The target is large ribosomal subunit protein uL10 from Actinomycetota.

Target sequence: MLRREKEAVIAEVAELLEGTDTVFVSDYRGLTVAQLSELRGTLRQSGARFKIVKNTLGTLAAERAGRETLKDLLAGPTAVTFCGDDPVAAAKAIADYARTHPQLEVRGGLMAGALLDAGQLRALASLPPRDTLVAQVVGTLAAPMTGLVTVLQGTISGFVRALNQVAEQKAAAGEA

Starting binder: SEFMRRKAKRLEDNILKYLITAVLLTEAQEEYEREGSEEIRKRIEELKAKLRRDAETVMAIAAE

A model of the two together, with the target as the first chain:
């Protein structure tokens, strides 16, 4: 690869990292070209971009973008998924594909400046759809006195409980 | 404005961090009911502390 081509890749990946708060890192070894094309298309439908990145170039791009913690995940054959506006949908797409294609091995990710392990990515994939979450956030924030975010659905009871505690504290302060 | 758009993005991302912790806590609590190990109990306490911190972060961003 020419030096010019290497710089173009570094610049592209750095720009993607600067524009994306959530990325997933996977090992793609053993997937066929057809399978990679299928996965790339599926991720595009969720607004994500899937890119195979040489680790030396990915490391330089991560440094340029101020995302150096990503380097901990750059070992062996590396594919990066740059989540768009819907990291839950991207996480579901990756998790679903990995379930039927064991050659896709999720290493982890980076979200809001923190490393995610594979278990945390699975947890992210289990969340309700973004449209459901957005509807609940809008409904909660429209409440005049609280500004709390509430999420309805099964495994999210801890979130609802924590937000209710804050709402109760604010209501008690207003009454006193 | 660009400030409000960035704040909304940060808020959304940090809400997701909180929700991830909530899912992990729920799963650990279910595992504890089945197996009851001290190791799982310690993990539950750690996840509860993290959940509280994650909630505080969300509220701090919202208040900006």
């Amino acid at each position: 690869m020419l030096r010019r081509e290497k710089e173009a890749v570094i610049a592209e990946v750095a720009e993607l990292l600067e524009g994306t708060d959530t990325v997933f890192v996977s090992d793609y070894r053993g997937l066929t070209v057809a399978q990679l094309s299928e996965l790339r298309g599926t991720l595009r439908q969720s607004g994500a971009r899937f890119k195979i990145v040489k680790n030396t170039l990915g490391t330089l791009a991560a440094e340029r973008a101020g995302r150096e913690t990503l380097k901990d995940l750059l070992a062996g054959p590396t594919a990066v998924t740059f989540c768009g506006d819907d990291p839950v949908a991207a996480a579901k797409a990756i998790a679903d594909y990995a379930r039927t294609h064991p050659q896709l091995e999720v290493r982890g990710g980076l979200m809001a400046g923190a490393l995610l392990d594979a278990g945390q990515l699975r947890a992210l994939a289990s969340l309700p759809p973004r449209d459901t979450l957005v509807a609940q956030v809008v409904g909660t924030l429209a409440a005049p006195m609280t500004g709390l975010v509430t999420v309805l659905q099964g495994t999210i009871s801890g979130f609802v409980r924590a937000l209710n505690q804050v709402a109760e504290q604010k209501a008690a302060a207003g009454e006193a | 404005s660009e400030f409000m758009r960035r704040k909304a993005k940060r808020l959304e991302d940090n809400i997701l961090k909180y929700l991830i912790t909530a899912v992990l806590l729920t799963e650990a609590q279910e595992e504890y009911e089945r197996e009851g190990s001290e190791e799982i109990r310690k993990r539950i306490e750690e996840l509860k502390a993290k959940l509280r911190r994650d909630a505080e972060t969300v509220m701090a961003i919202a208040a900006e």

Every structure and every effect on binding here is a computer prediction, and none has been measured.

## Step 1: V23L, E27K

Basically, swapping the binder's V to L at position 23 and E to K at position 27 pushes predicted binding sharply downward. In the starting helix, V23 rests on target A123 and E27 forms a salt bridge with target R122. Lysine would put like charges together, a plausible cause, but the variant cannot be placed reliably enough to check.

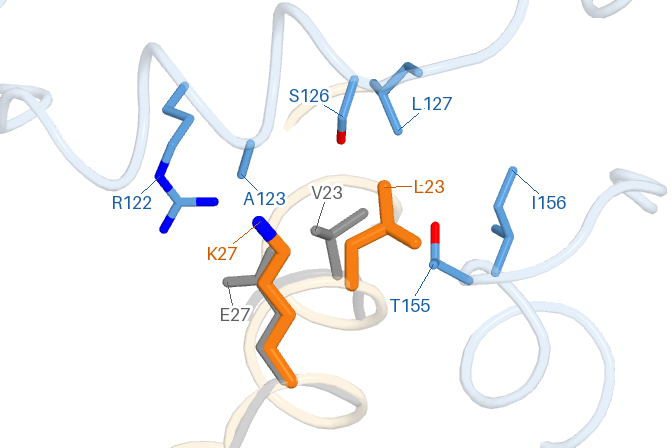
V23L and E27K overlaid on the earlier pose near target R122 and A123, with old side chains gray, new ones orange and target residues blue. Only one of the repeated predictions is pictured each time, with dashes for its possible hydrogen bonds; a bond that most other predictions lack is treated as absent in the text.

## Step 2: L16Y, Y18F, E56M

Predicted affinity after L to Y at position 16, Y to F at 18 and E to M at 56 turns out lower. Binder L16 starts against target P87, M111 and L124, Y18 against target F159, and E56 without a steady partner. The new pose is too uncertain to explain the loss, so the starting design remains the current lead.

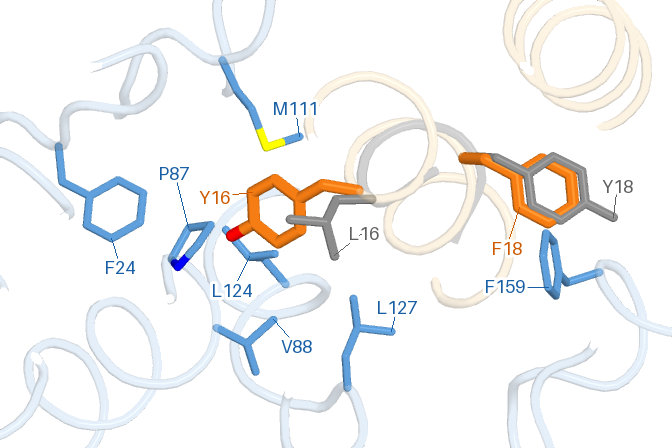
L16Y and Y18F overlaid on the earlier pose near target P87, M111 and F159.

## Step 3: Y18F, L19G

The predicted effect of Y to F at position 18 and L to G at 19 is stronger binding. F18 keeps target F159 and adds L163, while G19 gives up leucine's packing on target L127, L133 and F159, just grazing L127. Removing bulk may let the helix reseat: the pose moves, and binder I15 meets target L133. Both swaps carry forward.

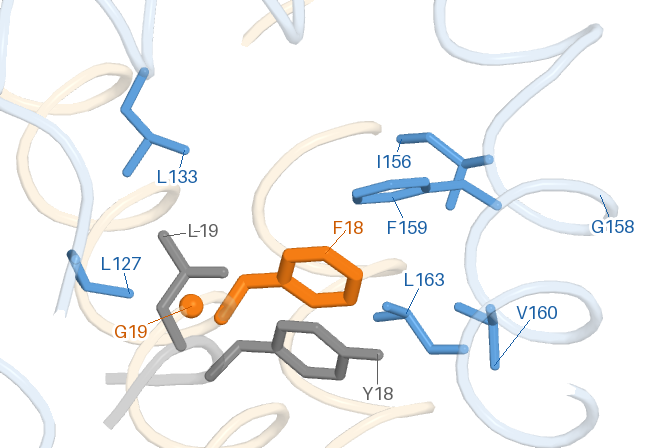
Y18F and L19G with target L127, L133, F159 and L163.

## Step 4: D13L, L16Y, G36P

The variant with D to L at position 13, L to Y at 16 and G to P at 36 is predicted to bind much more tightly than the current lead. L13 removes a negative charge beside target D21 and packs against D21, M111 and A112. Y16 extends leucine's reach from target M111 and L124 to P87, V88 and L127. Loop residue 36 has no steady contact either way.

The binder also shifts, moving F18 from target F159 to Q136, V137 and T140. Less repulsion and more buried nonpolar surface plausibly explain the gain, though Y16 also appeared in the weaker step 2 variant. All three swaps stay.

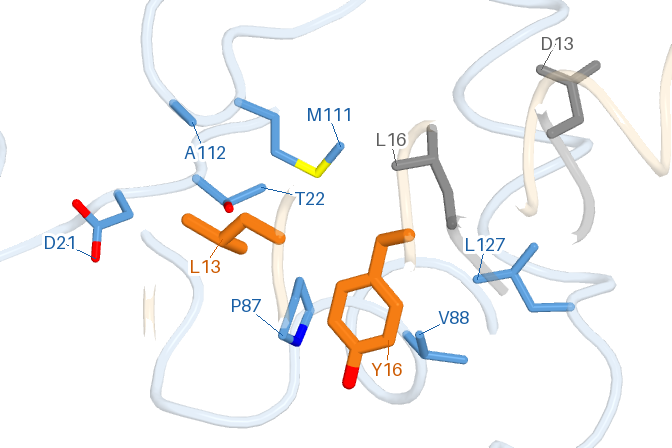
L16Y and D13L with target D21, P87, V88 and M111.

## Step 5: Y16L, G19L

Going from Y to L at position 16 and G to L at 19 probably impairs binding, according to the prediction. L16 loses target P87 and L127. L19 reaches target L127 and F159, but the binder moves and its F18 leaves target Q136 and V137. Bulk at 19 may prop the helix away. Neither reversal is kept.

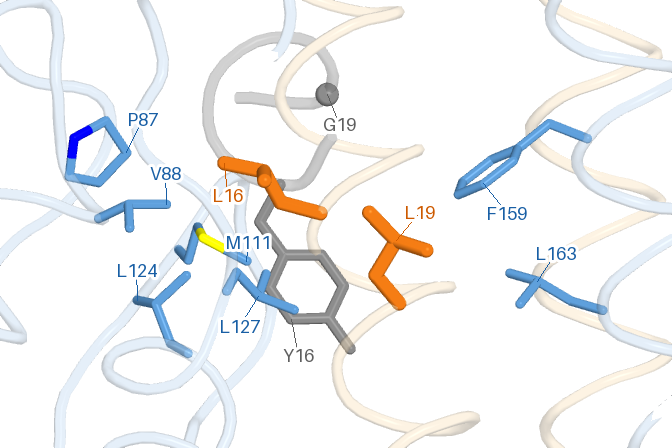
Y16L and G19L with target P87, L127 and F159.

## Step 6: E12L, E27D, A55G

Computed affinity after E to L at position 12, E to D at 27 and A to G at 55 falls far below the current lead's. L12 trades a salt bridge with target K170 for packing on R130. D27, perhaps too short, loses target R122. On the binder's second helix, G55 gives up alanine's fit against target T140 and hardly reaches L141. Any of these could contribute.

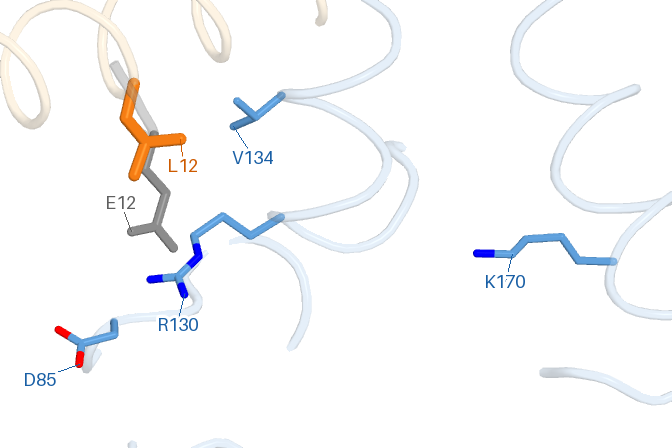
E12L with target R130 and K170.

## Step 7: V23Q, L51T

Basically, V to Q at position 23 with L to T at 51 leaves predicted binding about where it is. Q23 lies on target A123 as valine does, while T51 only brushes target T140, which leucine packs against. Both sites seem to tolerate polar residues, but the current lead stands.

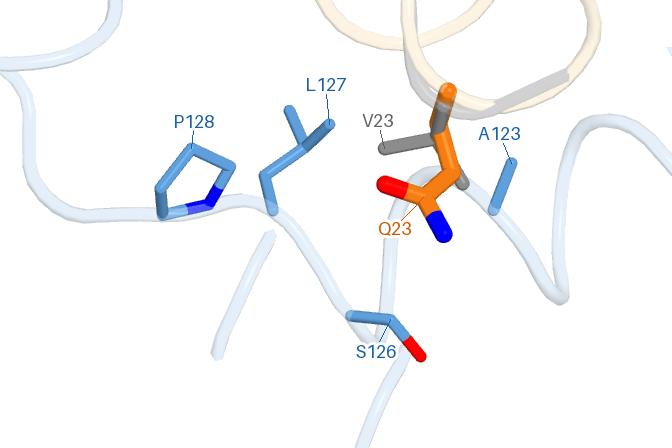
V23Q with target A123 and L127.

## Step 8: M4R, G19A

Modelled affinity following M to R at position 4 and G to A at 19 comes out lower. R4 loses methionine's contact with target Q165. A19 presses on target L127 and L133, which glycine only skims, and the pose moves, pulling binder F18 off target Q136 and T140. Even a methyl may be too much here, although R4 could share the blame. Both are dropped.

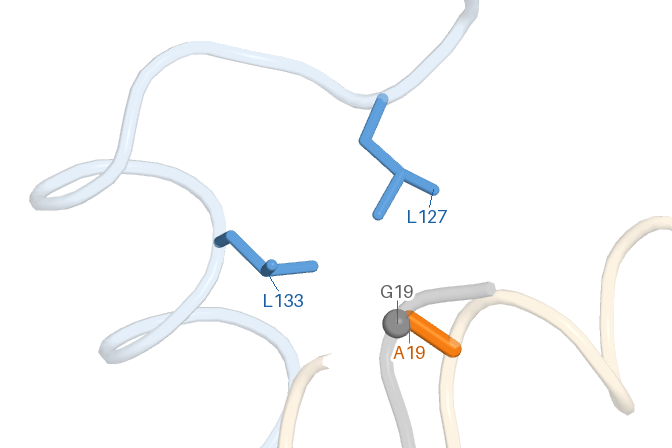
G19A with target L127 and L133.

## Step 9: K17R, R52Q

The expected effect of K to R at position 17 and R to Q at 52 is binding that is neither stronger nor weaker. R17 replaces packing on target M111 with a hydrogen bond to its backbone, apparently an even trade. Position 52 only grazes the target around T140 and L141 with either residue. The current lead is unchanged.

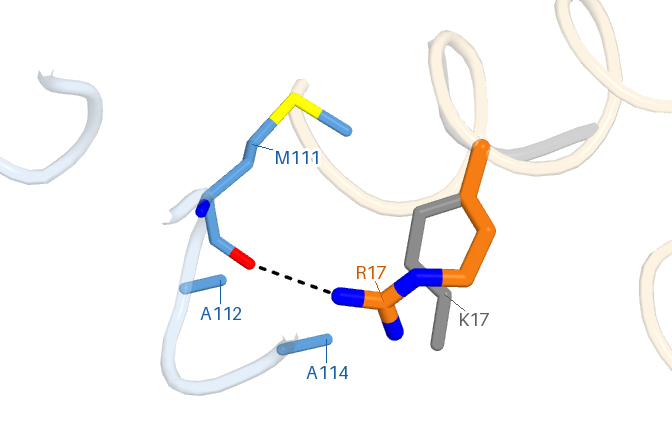
K17R with target M111, A112 and A114.

## Step 10: E12Q, Y16H

With E to Q at position 12 and Y to H at 16, the binder is predicted to hold about as tightly as the current lead. Q12 loses the bridge to target K170, suggesting that pairing is dispensable. H16 loses target M111 but keeps P87, V88, L124 and L127, so a smaller ring seems adequate. Neither is adopted.

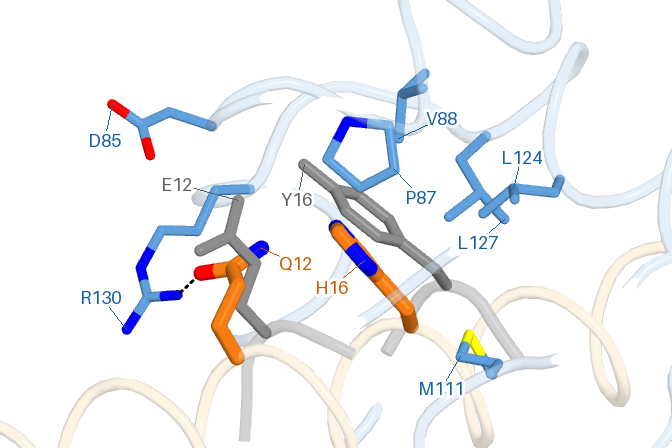
Y16H and E12Q with target P87, V88, L127 and R130.

## Step 11: E12D, K17L

Swapping E to D at position 12 and K to L at 17 probably improves binding, going by the model. The shorter acid pairs with target R130 instead of K170. L17 keeps target M111 and adds A114, a nonpolar patch that should suit leucine. Binder A55 also gains target V137, while Y16 loses target L124. Both swaps join the current lead, with the credit unresolved.

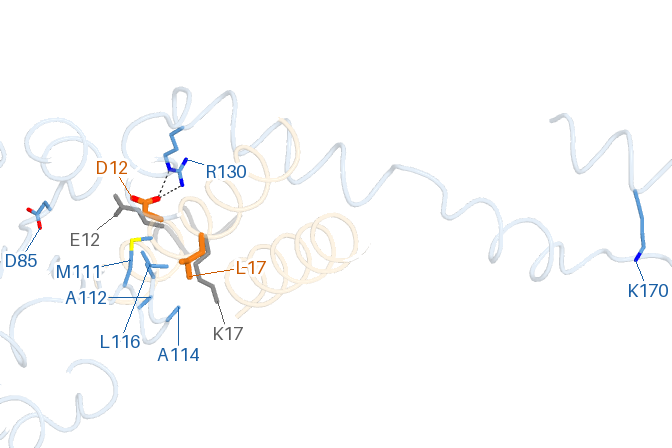
K17L and E12D with target M111, A114, R130 and K170.

## Step 12: L17H, F18I

Predicted affinity after L to H at position 17 and F to I at 18 decreases. H17 hydrogen bonds to the target M111 backbone but loses A114. I18 keeps only target V137, without Q136 and T140. Binder L51 and R52 also leave target T140, hinting that the F18 ring helps seat the second helix. Both swaps are discarded.

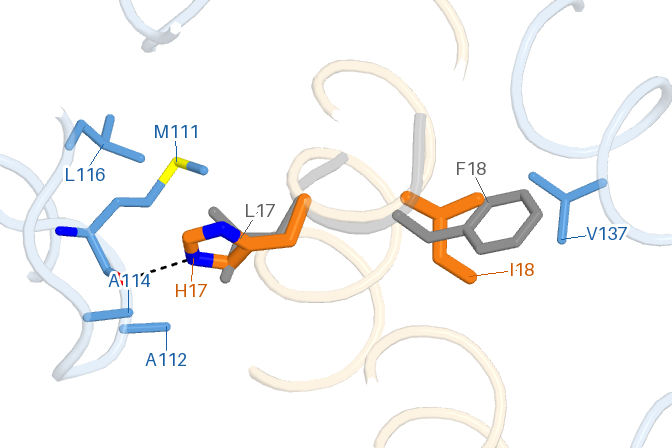
L17H and F18I near target M111, A114 and V137, with the old binder overlaid on the new pose.

## Step 13: E31A, K42E

Basically, E to A at position 31 and K to E at 42 move predicted binding nowhere. Neither position has a steady target contact before or after, which probably explains why the charge changes matter so little. The current lead stays.

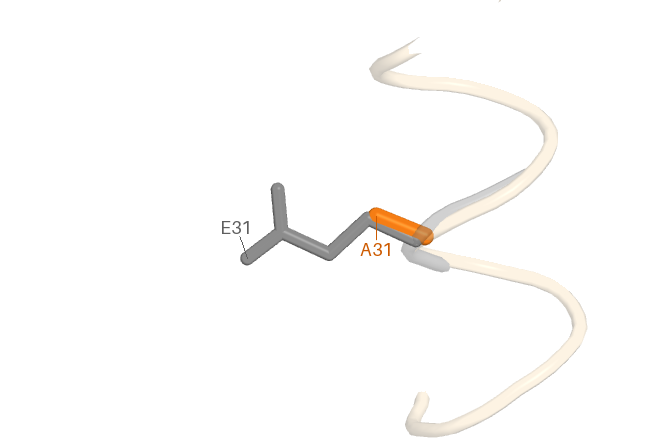
E31A, with no target residue close enough to draw.

## Step 14: F18H, L24F, A55S

Computed affinity following F to H at position 18, L to F at 24 and A to S at 55 ends up lower. H18 keeps target Q136 and V137 and hydrogen bonds to T140, and F24 spreads from target A123 to G119 and Q120. However, binder S55 and M59 lose target V137. Polar groups may suit that greasy patch poorly. None is kept.

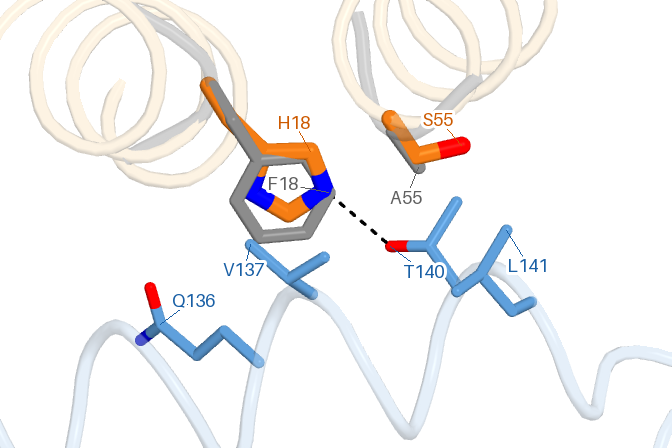
F18H and A55S near target V137, T140 and L141, with the old binder overlaid on the new pose.

## Step 15: I15V, A55L

The modelled effect of I to V at position 15 and A to L at 55 is weaker binding. V15 still touches target L133, but L55 loses alanine's hold on target V137, T140 and L141. Binder L51, R52 and V58 lose contacts too, as though leucine wedges the second helix away. The current lead holds.

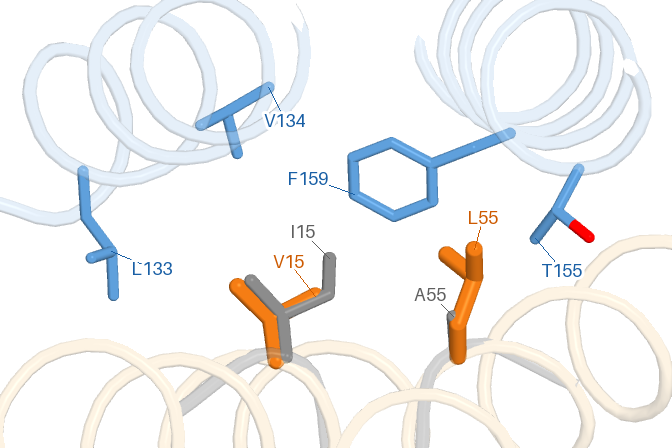
A55L and I15V with target L133 and F159, the old binder overlaid on the new pose.

## Step 16: L11Y, F18T

The variant with L to Y at position 11 and F to T at 18 is predicted to bind less tightly than the current lead. Leucine only brushes target R130, whereas Y11 reaches L163 and V166. But T18 retains just target V137, and the second helix again leaves target T140, apparently outweighing that gain. Neither carries forward.

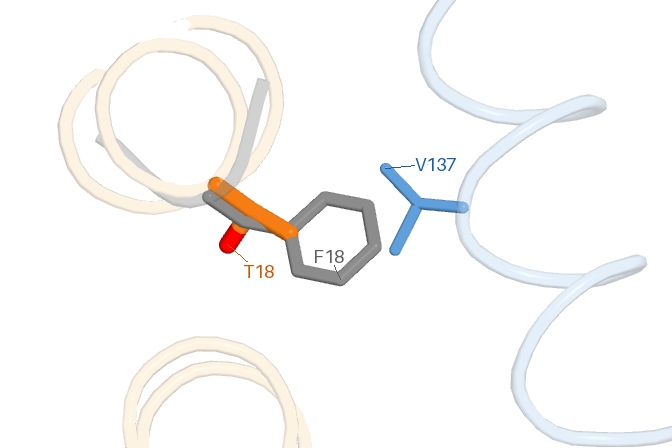
F18T with target V137, the old binder overlaid on the new pose.

## Step 17: Y16F, L17Y, M59L

Changing Y to F at position 16, L to Y at 17 and M to L at 59 probably weakens binding in the model. F16 keeps tyrosine's partners and adds target L124, and Y17 hydrogen bonds to the backbone of target M111 and A114. L59 trades target V137 for F159. These contacts don't clearly explain the decline, and the swaps are dropped.

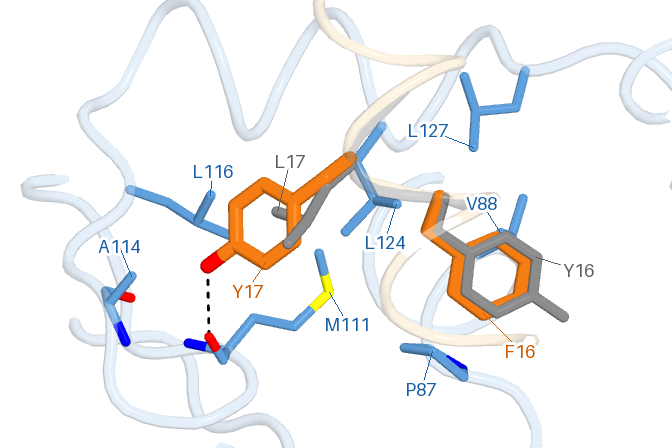
Y16F and L17Y near target P87, M111 and A114, with the old binder overlaid on the new pose.

## Step 18: D12M, L17K, F18Y

Expected affinity after D to M at position 12, L to K at 17 and F to Y at 18 drops below the current lead's. M12 replaces the salt bridge to target R130 with packing on R130 and V134, and K17 loses target A114. In the shifted pose Y18 holds only target V137, perhaps because its hydroxyl fits badly. None is retained.

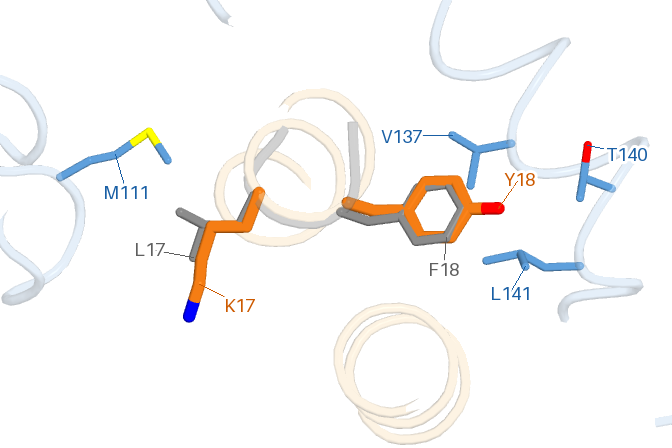
F18Y and L17K near target M111, V137 and T140, with the old binder overlaid on the new pose.

## Step 19: F18V, I20A, L24I

Basically, F to V at position 18, I to A at 20 and L to I at 24 send predicted binding steeply downward. V18 has no steady contact, and A20 only skims target Q120, A123 and L124, where isoleucine packs. I24 adds target Q120, but that seems small compensation for shrinking two central side chains. The current lead survives.

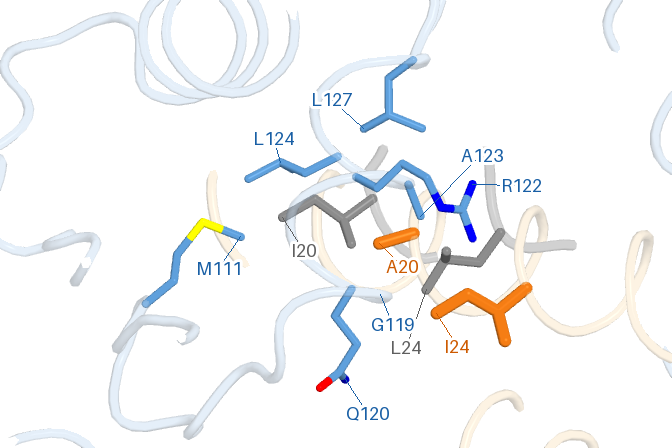
I20A and L24I with target Q120, A123 and L124.

## What this target wants

The best design comes from step 11. It carries E12D, D13L, L16Y, K17L, Y18F, L19G and G36P, and is predicted to bind far better than the start.

Final binder: SEFMRRKAKRLDLNIYLFGITAVLLTEAQEEYEREPSEEIRKRIEELKAKLRRDAETVMAIAAE

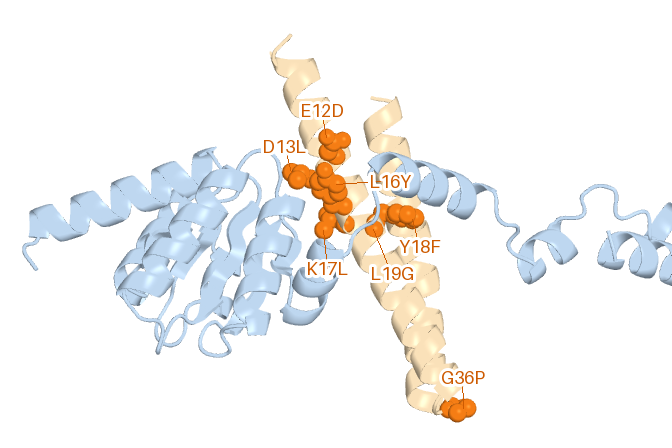
The final complex, with the target pale blue, the binder pale orange and side chains that differ from the start as orange spheres.

Since the swaps came in groups, single-position preferences are inferences. The predictions favor a largely nonpolar face on the binder's first helix: leucines at 13 and 17 around target M111, a ring at 16 against target P87 and V88, and isoleucine at 20 on target A123 and L124. They favor phenylalanine at 18 over target Q136, V137 and T140, as every variant replacing it fares worse.

Close approaches seem to need small residues: glycine at binder 19, and alanine at 55 against target V137, T140 and L141. At the edges, the favored design pairs binder D12 with target R130, E27 with target R122, and K9 with target D85.

The predictions argue against an acid at binder 13 beside target D21, bulk at 19 or 55, and shortening or reversing the charge of E27. Extra contacts or hydrogen bonds do not appear to help when the helices lose their seating.